Reshaping a nanobody against a response regulator domain

The target was a response regulatory domain-containing protein from an unclassified member of Candidatus Omnitrophota. The binding site spanned helices, strands and loops, mixing greasy side chains with charged ones.

Target sequence: MSEQLLKKILVVDDEEEILTYLGNILKRAHYEFISTTKGKEVFDLAKSAKPDLIILDVLLPDLQGDEVAALLSQEPATSDIPIIFLTGVLITKEEEDLARKTGKHYLMAKPATEKEILEMVNAVLPR

Starting nanobody sequence: EVQLVESGGGLVQAGGSLRLSCVASGITFGFFFAAWYRQPPGNERDWVATIFAVNTDYADSVKGRFTVSRDNAKNTLYLQMNSLEPEDTATYYCWDILNRIWGQGTLVTVSS

Folding the sequences together gives this model.
């Protein structure tokens, strides 16, 4: 009989305030929360911690979000982990739909409210 | 300020190939989310291909013939066009979605 495990979310953003904000929201919603400020750490953390979802800033100073996604896609253990990309620019609904149509990853503008964050997470990680 | 410059267009015979380039100047998201569009003479701009993170998608009319790619080290987005047909004649534009900037376009003419 397997033990009931909480869904695990890895959040990547170079701004500590963003990590604190998201961490508080996700912990209150009963997710395990792990984080890093470094894009270069994401691949190793994803392999070791095996998160169910990655929330990833598009623009990171050390390794850009698409480069992080490329590393994850090359390894079977991490290639199926869904990614929500965070962007600091406003995007239209049509652009959100185009991103979703293009692949299995998602795009969300920041700042986002607690409601918006949890709605996106629930859509990607059904209960 | 980010600016996009397309190049590589020209006159080509049907069945031929061209490779279009779109070079970004300034700071950009490395074409994290970008697209190619084309505008045939006298018509509206049509979607051709999209790149989002590591994924790509194509309009049905070009699928299997066109390939979008990027080289972040060169800040360049590419469109490899093979098996060109006269209906591919258009001005091709790159669009950097997150920077909300279009290039000036490069003309491709495919003669039969």
């Amino acid at each position: 009989m397997s033990e009931q495990l909480l869904k695990k979310i890895l959040v990547v953003d170079d701004e500590e305030e963003i990590l604190t904000y998201l961490g508080n929201i996700l912990k209150r919603a009963h997710y395990e929360f792990i984080s890093t400020t470094k894009g270069k750490e994401v691949f190793d953390l994803a392999k070791s911690a095996k998160p169910d979802l990655i929330i990833l800033d598009v623009l990171l100073p050390d390794l850009q979000g698409d480069e992080v996604a490329a590393l994850l896609s090359q390894e079977p253990a991490t290639s199926d982990i869904p990614i929500i990309f965070l962007t600091g620019v406003l995007i239209t609904k049509e652009e959100e739909d185009l991103a979703r149509k293009t692949g299995k990853h998602y795009l969300m503008a920041k700042p986002a409210t607690e409601k918006e964050i949890l709605e996106m997470v629930n859509a990607v990680l059904p209960r | 300020e980010v600016q996009l410059v397309e190049s590589g267009g020209g006159l080509v015979q049907a069945g031929g190939s061209l490779r279009l380039s779109c070079v970004a100047s300034g700071i950009t998201f490395g074409f994290f989310f970008a697209a190619w569009y084309r505008q045939p003479p006298g018509n509206e701009r049509d979607w051709v291909a999209t790149i989002f993170a590591v994924n790509t998608d194509y309009a049905d009319s070009v699928k299997g013939r066109f390939t979008v790619s990027r080289d972040n080290a060169k800040n360049t987005l590419y469109l490899q066009m093979n098996s060109l047909e006269p209906e591919d004649t258009a001005t091709y534009y790159c669009w950097d979605i997150l920077n909300r900037i279009w290039g000036q376009g490069t003309l491709v003419t495919v003669s039969s």

None of these binders was made or tested, and all structures and outcomes were computed. Numbering runs sequentially along each chain, without an antibody scheme. Every replacement was in the binder, and each mutant was built from and compared with the best design so far, initially the starting nanobody.

Changing phenylalanines 33 and 52 to tyrosine, isoleucine 97 to proline and arginine 100 to lysine was predicted to make binding far weaker. The mutant could not be placed reliably. Both original rings had touched the target's Ala99 and Leu107, where added hydroxyls may have been awkward, though proline could also have distorted CDR3.

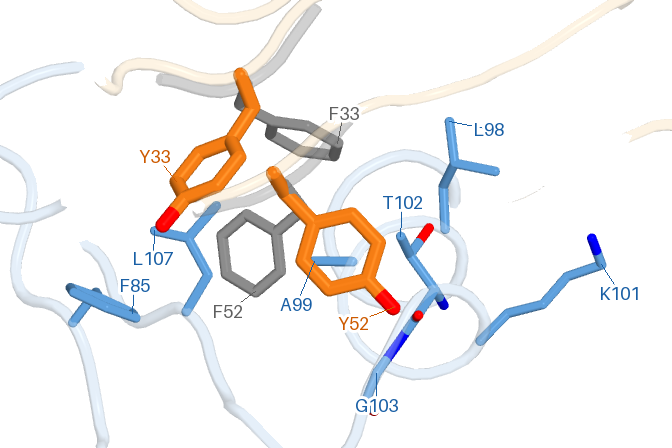
Phenylalanines 52 and 33 to tyrosine, overlaid on the earlier pose near target Phe85, Ala99 and Leu107, with old side chains gray, new ones orange and target residues blue. In every panel, a dashed line is a polar contact in that particular model; the text follows the consensus of the predictions, so the two can differ.

With phenylalanine 29 to serine and asparagine 55 to glycine in place, predicted binding fell sharply, and the pose became uncertain. In CDR1, Phe29 had covered the target's Val58, Leu59 and Val89, while Asn55 in CDR2 had met target Thr102 and Gly103. Shrinking both probably sacrificed contact in two places.

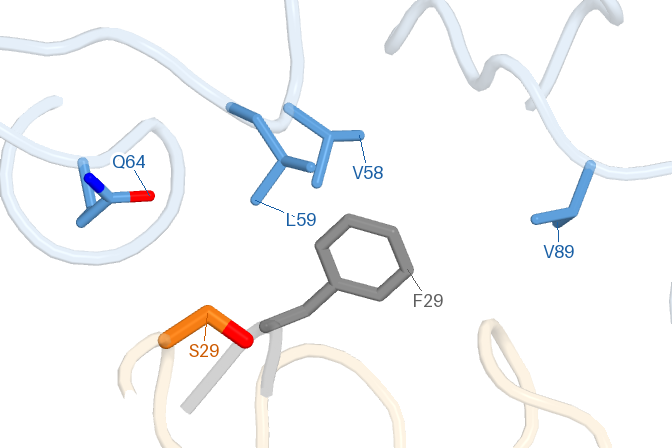
Phenylalanine 29 to serine, near target Val58, Leu59 and Val89.

Modelling alanine 53 to leucine with leucine 98 to glutamate suggested much poorer binding, with no dependable pose. The binder's Ala53 had rested against target Phe85, perhaps with little room to spare. Its Leu98 had only grazed a greasy patch including target Val58 and Val89, an unpromising setting for a charge.

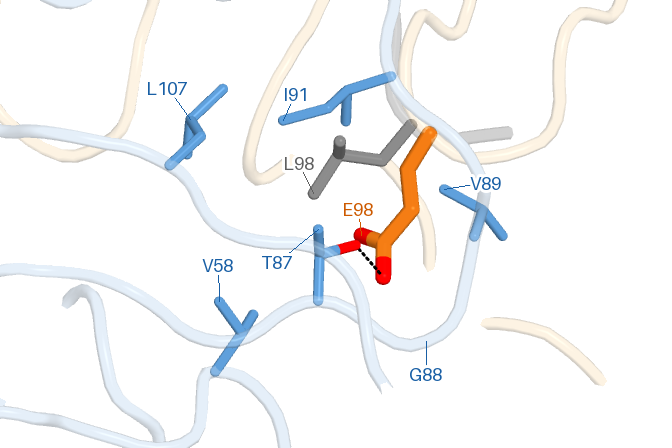
Leucine 98 to glutamate, near target Val58, Val89 and Ile91.

Under phenylalanine 29 to tryptophan, phenylalanine 33 to arginine, and isoleucine 97 and arginine 100 to tyrosine, computed affinity went steeply down. No trustworthy complex emerged. The replacements removed Arg100's salt bridge to target Glu95 and put a charge where Phe33 had met target Leu98 and Leu107, either of which could have hurt.

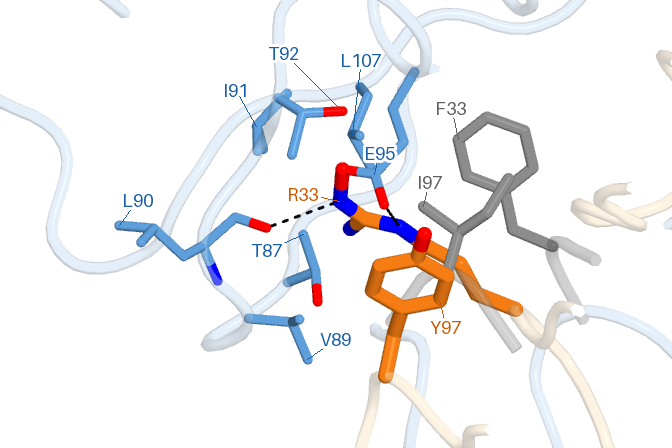
Phenylalanine 33 to arginine and isoleucine 97 to tyrosine, near target Glu95 and Leu107.

With phenylalanine 29 to serine, phenylalanines 32 and 52 to isoleucine and valine 54 to glycine, the binder was predicted to grip far worse. Its placement was unresolved. All four side chains had touched the target, Phe52 reaching from target Phe85 to His105, so too much hydrophobic surface may have gone at once.

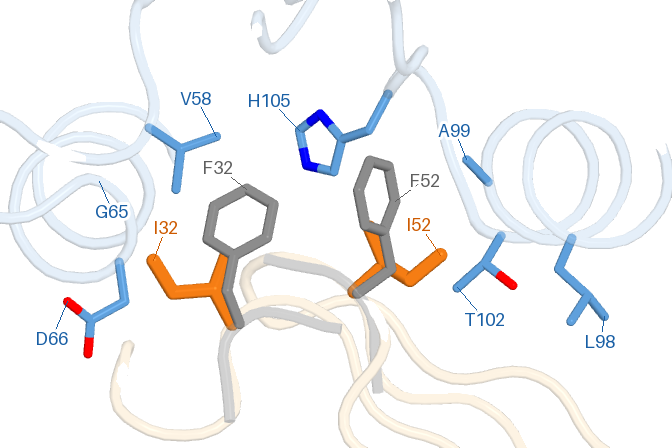
Phenylalanines 52 and 32 to isoleucine, near target Val58, Asp66, Ala99 and His105.

In terms of predicted binding, asparagine 55 to glycine with isoleucine 97 to phenylalanine was a large step backward, again without a credible pose. Glycine may have loosened CDR2, or the ring may have crowded target Glu95, which Ile97 had touched.

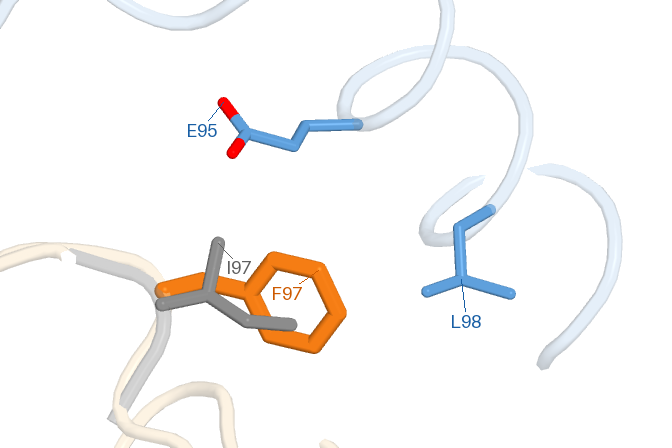
Isoleucine 97 to phenylalanine, overlaid on the earlier pose near target Glu95 and Leu98.

Changing phenylalanine 32 to isoleucine and asparagine 55 to aspartate was expected to make binding tighter. Ile32 still met target Val58 and Asp66 but traded Phe85 for Gln64. Asp55 kept the asparagine's contacts and added a hydrogen bond to the backbone of target Lys104, a natural role for a short carboxylate. The binder's Gly30 backbone also bonded to target Gln64, although Phe29 left target Val89. This mutant became the best design so far.

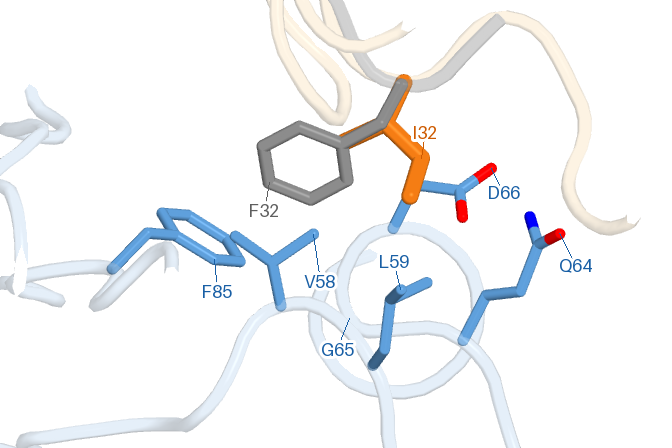
Phenylalanine 32 to isoleucine, near target Val58, Gln64, Asp66 and Phe85.

With phenylalanine 33 to leucine, threonine 50 to serine, aspartate 57 to glutamate and isoleucine 97 to leucine in place, predicted binding rose. Leu33 retained target Leu98 and Ala99 while releasing Glu95 and Leu107. Leu97 in CDR3 stayed against target Glu95 and picked up Val89 and Leu107. Ser50 added a hydrogen bond to target Thr102, whereas Glu57 touched target Lys101 without the former salt bridge. Ile32 also regained target Phe85. The smaller side chains at 33 and 50 may have let the surfaces settle together, but none was tried alone. All four replacements were carried forward.

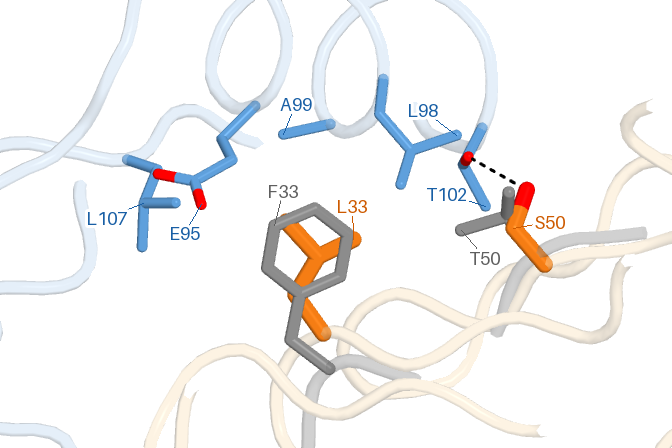
Phenylalanine 33 to leucine and threonine 50 to serine, near target Leu98, Ala99 and Thr102.

Modelling phenylalanine 29 to serine, leucine 33 to phenylalanine, serine 50 to threonine and aspartate 55 to glycine suggested much poorer binding. The pose was unreliable. The replacements took away the side chains that had hydrogen bonded to target Thr102 and Lys104, a plausible cost, along with the ring touching target Leu59.

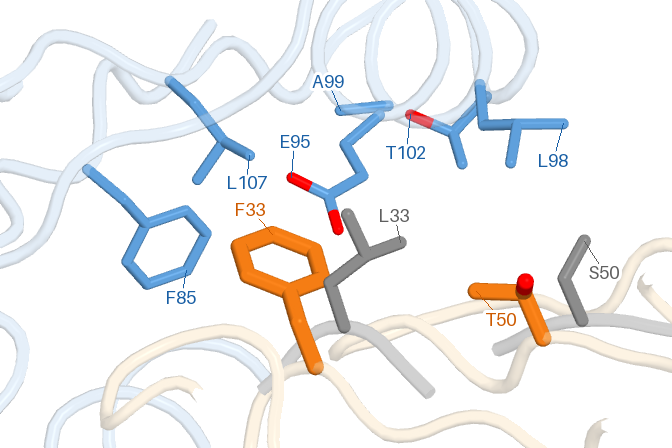
Leucine 33 to phenylalanine and serine 50 to threonine, near target Leu98, Ala99 and Thr102.

Under isoleucine 51 to leucine, aspartate 55 to glutamine, tryptophan 95 to histidine and leucine 98 to tyrosine, computed affinity dropped heavily, leaving no convincing pose. The binder's Trp95 had lain against target Glu95 and Leu98, which histidine would cover less fully. Glutamine may also have been too long to reproduce Asp55's bond to the target backbone.

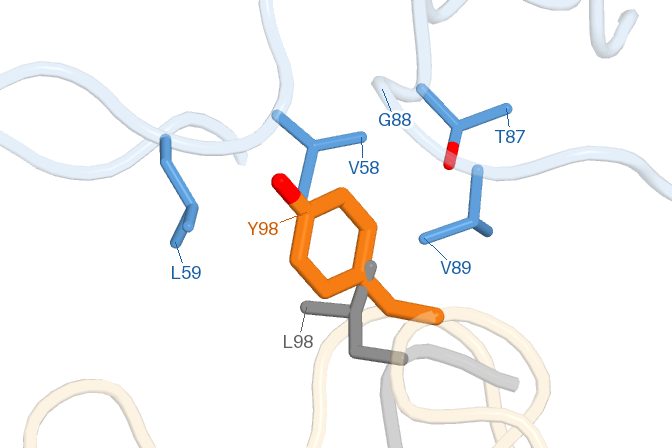
Leucine 98 to tyrosine, near target Val58, Leu59 and Val89.

With glycine 30 to isoleucine and arginine 100 to lysine, the binder was predicted to grip better. Gly30 had offered a backbone bond to target Gln64, whereas Ile30 laid a side chain against both Gln64 and Asp66. Neighbouring Phe31 now touched target Asp66 and bonded to it through its own backbone. Lys100 preserved the arginine's salt bridge to target Glu95 and hydrogen bond to the Leu90 backbone, and added contact with Val89. Leu97 lost target Val89 and Leu107, but the closer fit of CDR1 may have outweighed that. This mutant became the best design so far.

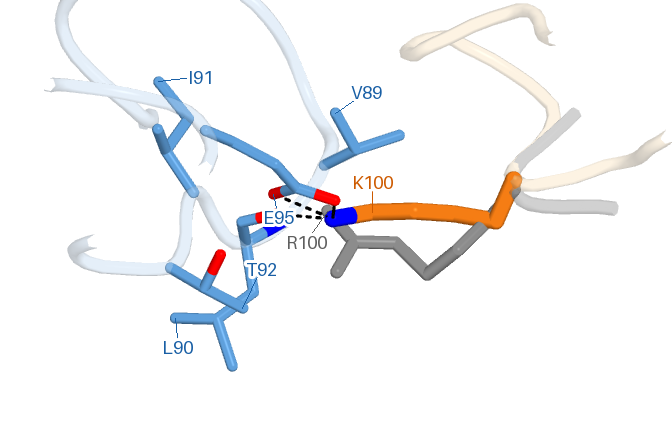
Arginine 100 to lysine, near target Val89, Leu90 and Glu95.

In terms of predicted binding, isoleucine 30 to glycine, leucine 33 to phenylalanine, serine 50 to threonine and lysine 100 to arginine together were a major setback. Gly30 made no lasting contact, Phe31 let go of target Asp66, and Thr50 lacked the hydrogen bond to target Thr102. Phe33 regained target Leu107 and Arg100 matched the lysine's contacts, so the losses around positions 30 and 50 seemed the likelier causes.

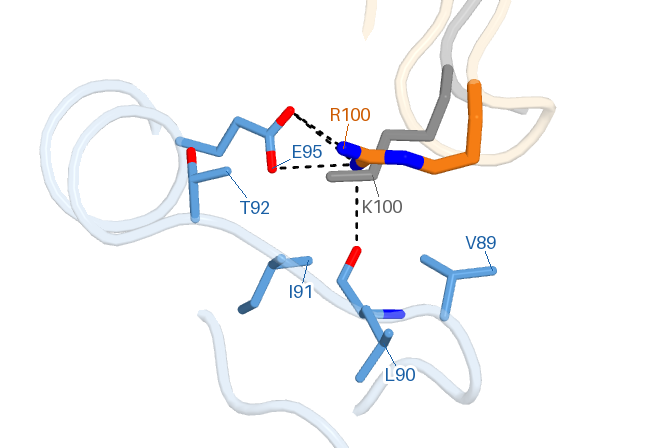
Lysine 100 to arginine, near target Val89, Leu90 and Glu95.

Changing phenylalanine 52 to tyrosine and threonine 56 to arginine was predicted to make binding much weaker. Tyr52 kept most of the ring's contacts and hydrogen bonded to the backbone of target Tyr106, while position 56 still only brushed target Thr102. However, Phe31 lost target Asp66 and Val54 lost target Ser73. Accommodating the hydroxyl may have shifted the binder, though the local contacts did not explain so large a drop.

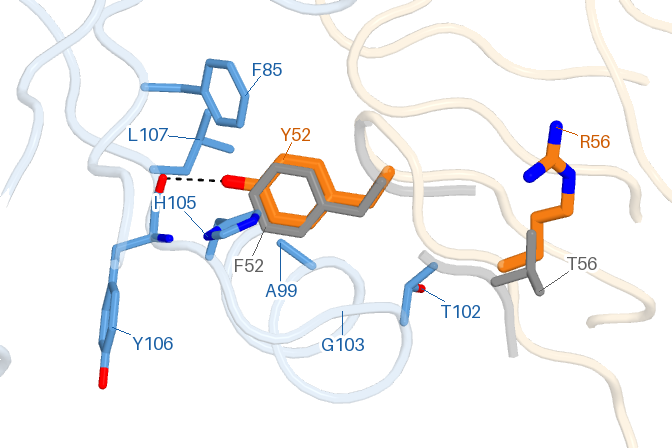
Phenylalanine 52 to tyrosine and threonine 56 to arginine, near target Phe85, Thr102 and Tyr106.

With glutamate 57 to arginine and leucine 98 to tyrosine in place, predicted binding fell. Arg57 added a hydrogen bond to the backbone of target Lys101, and Tyr98 reached beyond target Val58 to Leu59 and Val89. Yet Phe31 again lost target Asp66, and framework Trp47 lost target Leu98. Those losses, or placing a positive charge beside a lysine, may have outweighed the new contacts.

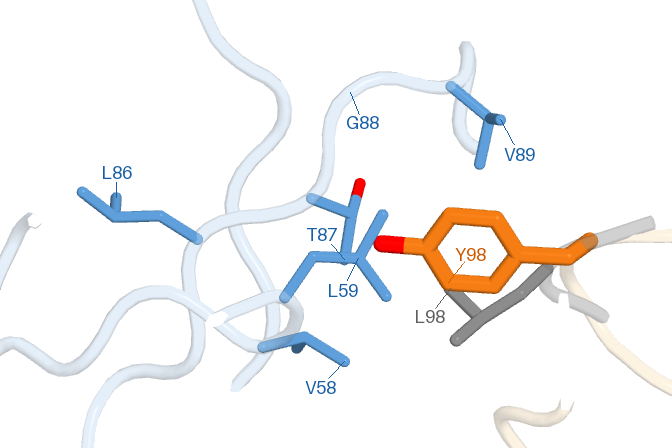
Leucine 98 to tyrosine, near target Val58, Leu59 and Val89.

Modelling phenylalanine 29 to methionine, serine 50 to tyrosine, isoleucine 51 to valine and phenylalanine 52 to glutamate suggested far poorer binding, and the mutant had no believable placement. Phe29 and Ile51 had scarcely met the target. More probably, tyrosine crowded target Thr102, or glutamate brought a charge into the largely hydrophobic hollow that Phe52 had filled.

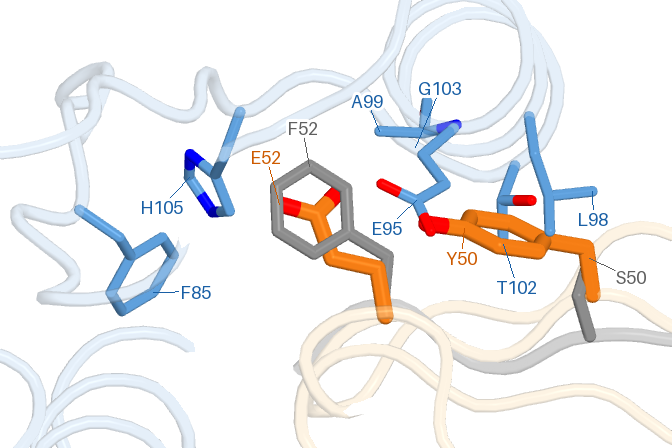
Phenylalanine 52 to glutamate and serine 50 to tyrosine, overlaid on the earlier pose near target Phe85, Ala99 and Thr102.

Under phenylalanine 29 to arginine and aspartate 55 to tyrosine, computed affinity went far down. Arg29 reached target Leu59 and Gln64 and bonded to the backbone of Leu60 and Pro61, but Ile30 lost its contacts and Phe31 its bond to target Asp66. Tyr55 touched target Gly103 and His105 while giving up the Lys104 backbone bond. The new contacts apparently displaced more useful ones.

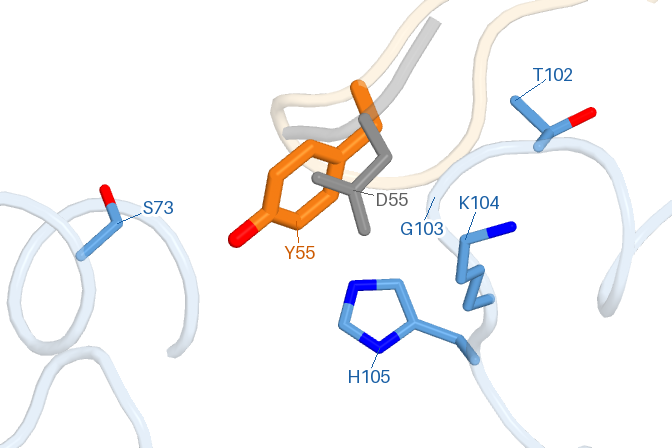
Aspartate 55 to tyrosine, near target Gly103, Lys104 and His105.

The best design overall was the mutant that introduced Ile30 and Lys100, having inherited Ile32, Leu33, Ser50, Asp55, Glu57 and Leu97. It was predicted to bind far better than the starting nanobody, with a confidently modelled interface.

Final nanobody sequence: EVQLVESGGGLVQAGGSLRLSCVASGITFIFILAAWYRQPPGNERDWVASIFAVDTEYADSVKGRFTVSRDNAKNTLYLQMNSLEPEDTATYYCWDLLNKIWGQGTLVTVSS

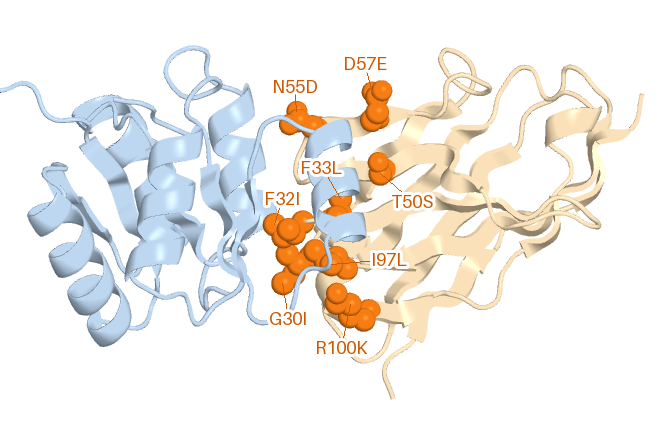
The whole final complex, with the target pale blue, the binder pale orange and side chains that differ from the start as orange spheres.

Because replacements always came in groups, the preferences at single positions remained inferences. The predictions favored a hydrophobic centre, with the binder's Phe52 among target Phe85, Ala99 and Leu107, and medium aliphatic side chains at binder positions 30, 32, 33 and 97. Around it they favored a small hydroxyl at 50 for target Thr102, a short carboxylate at 55 for the target's Lys104 backbone, an acid at 57 beside target Lys101, and a positive charge at 100 for target Glu95. Target Asp66 was held by the binder's Phe31 backbone and framework Arg70 and Asn72.

The predictions disfavored mutants that replaced Phe52, put glycine or a larger side chain at 55, or broke the bond between CDR1 and target Asp66. Every mutant that altered Phe29 or the binder's Leu98 also fared worse, although both ended with little contact. New hydrogen bonds did not pay when established contacts were lost elsewhere.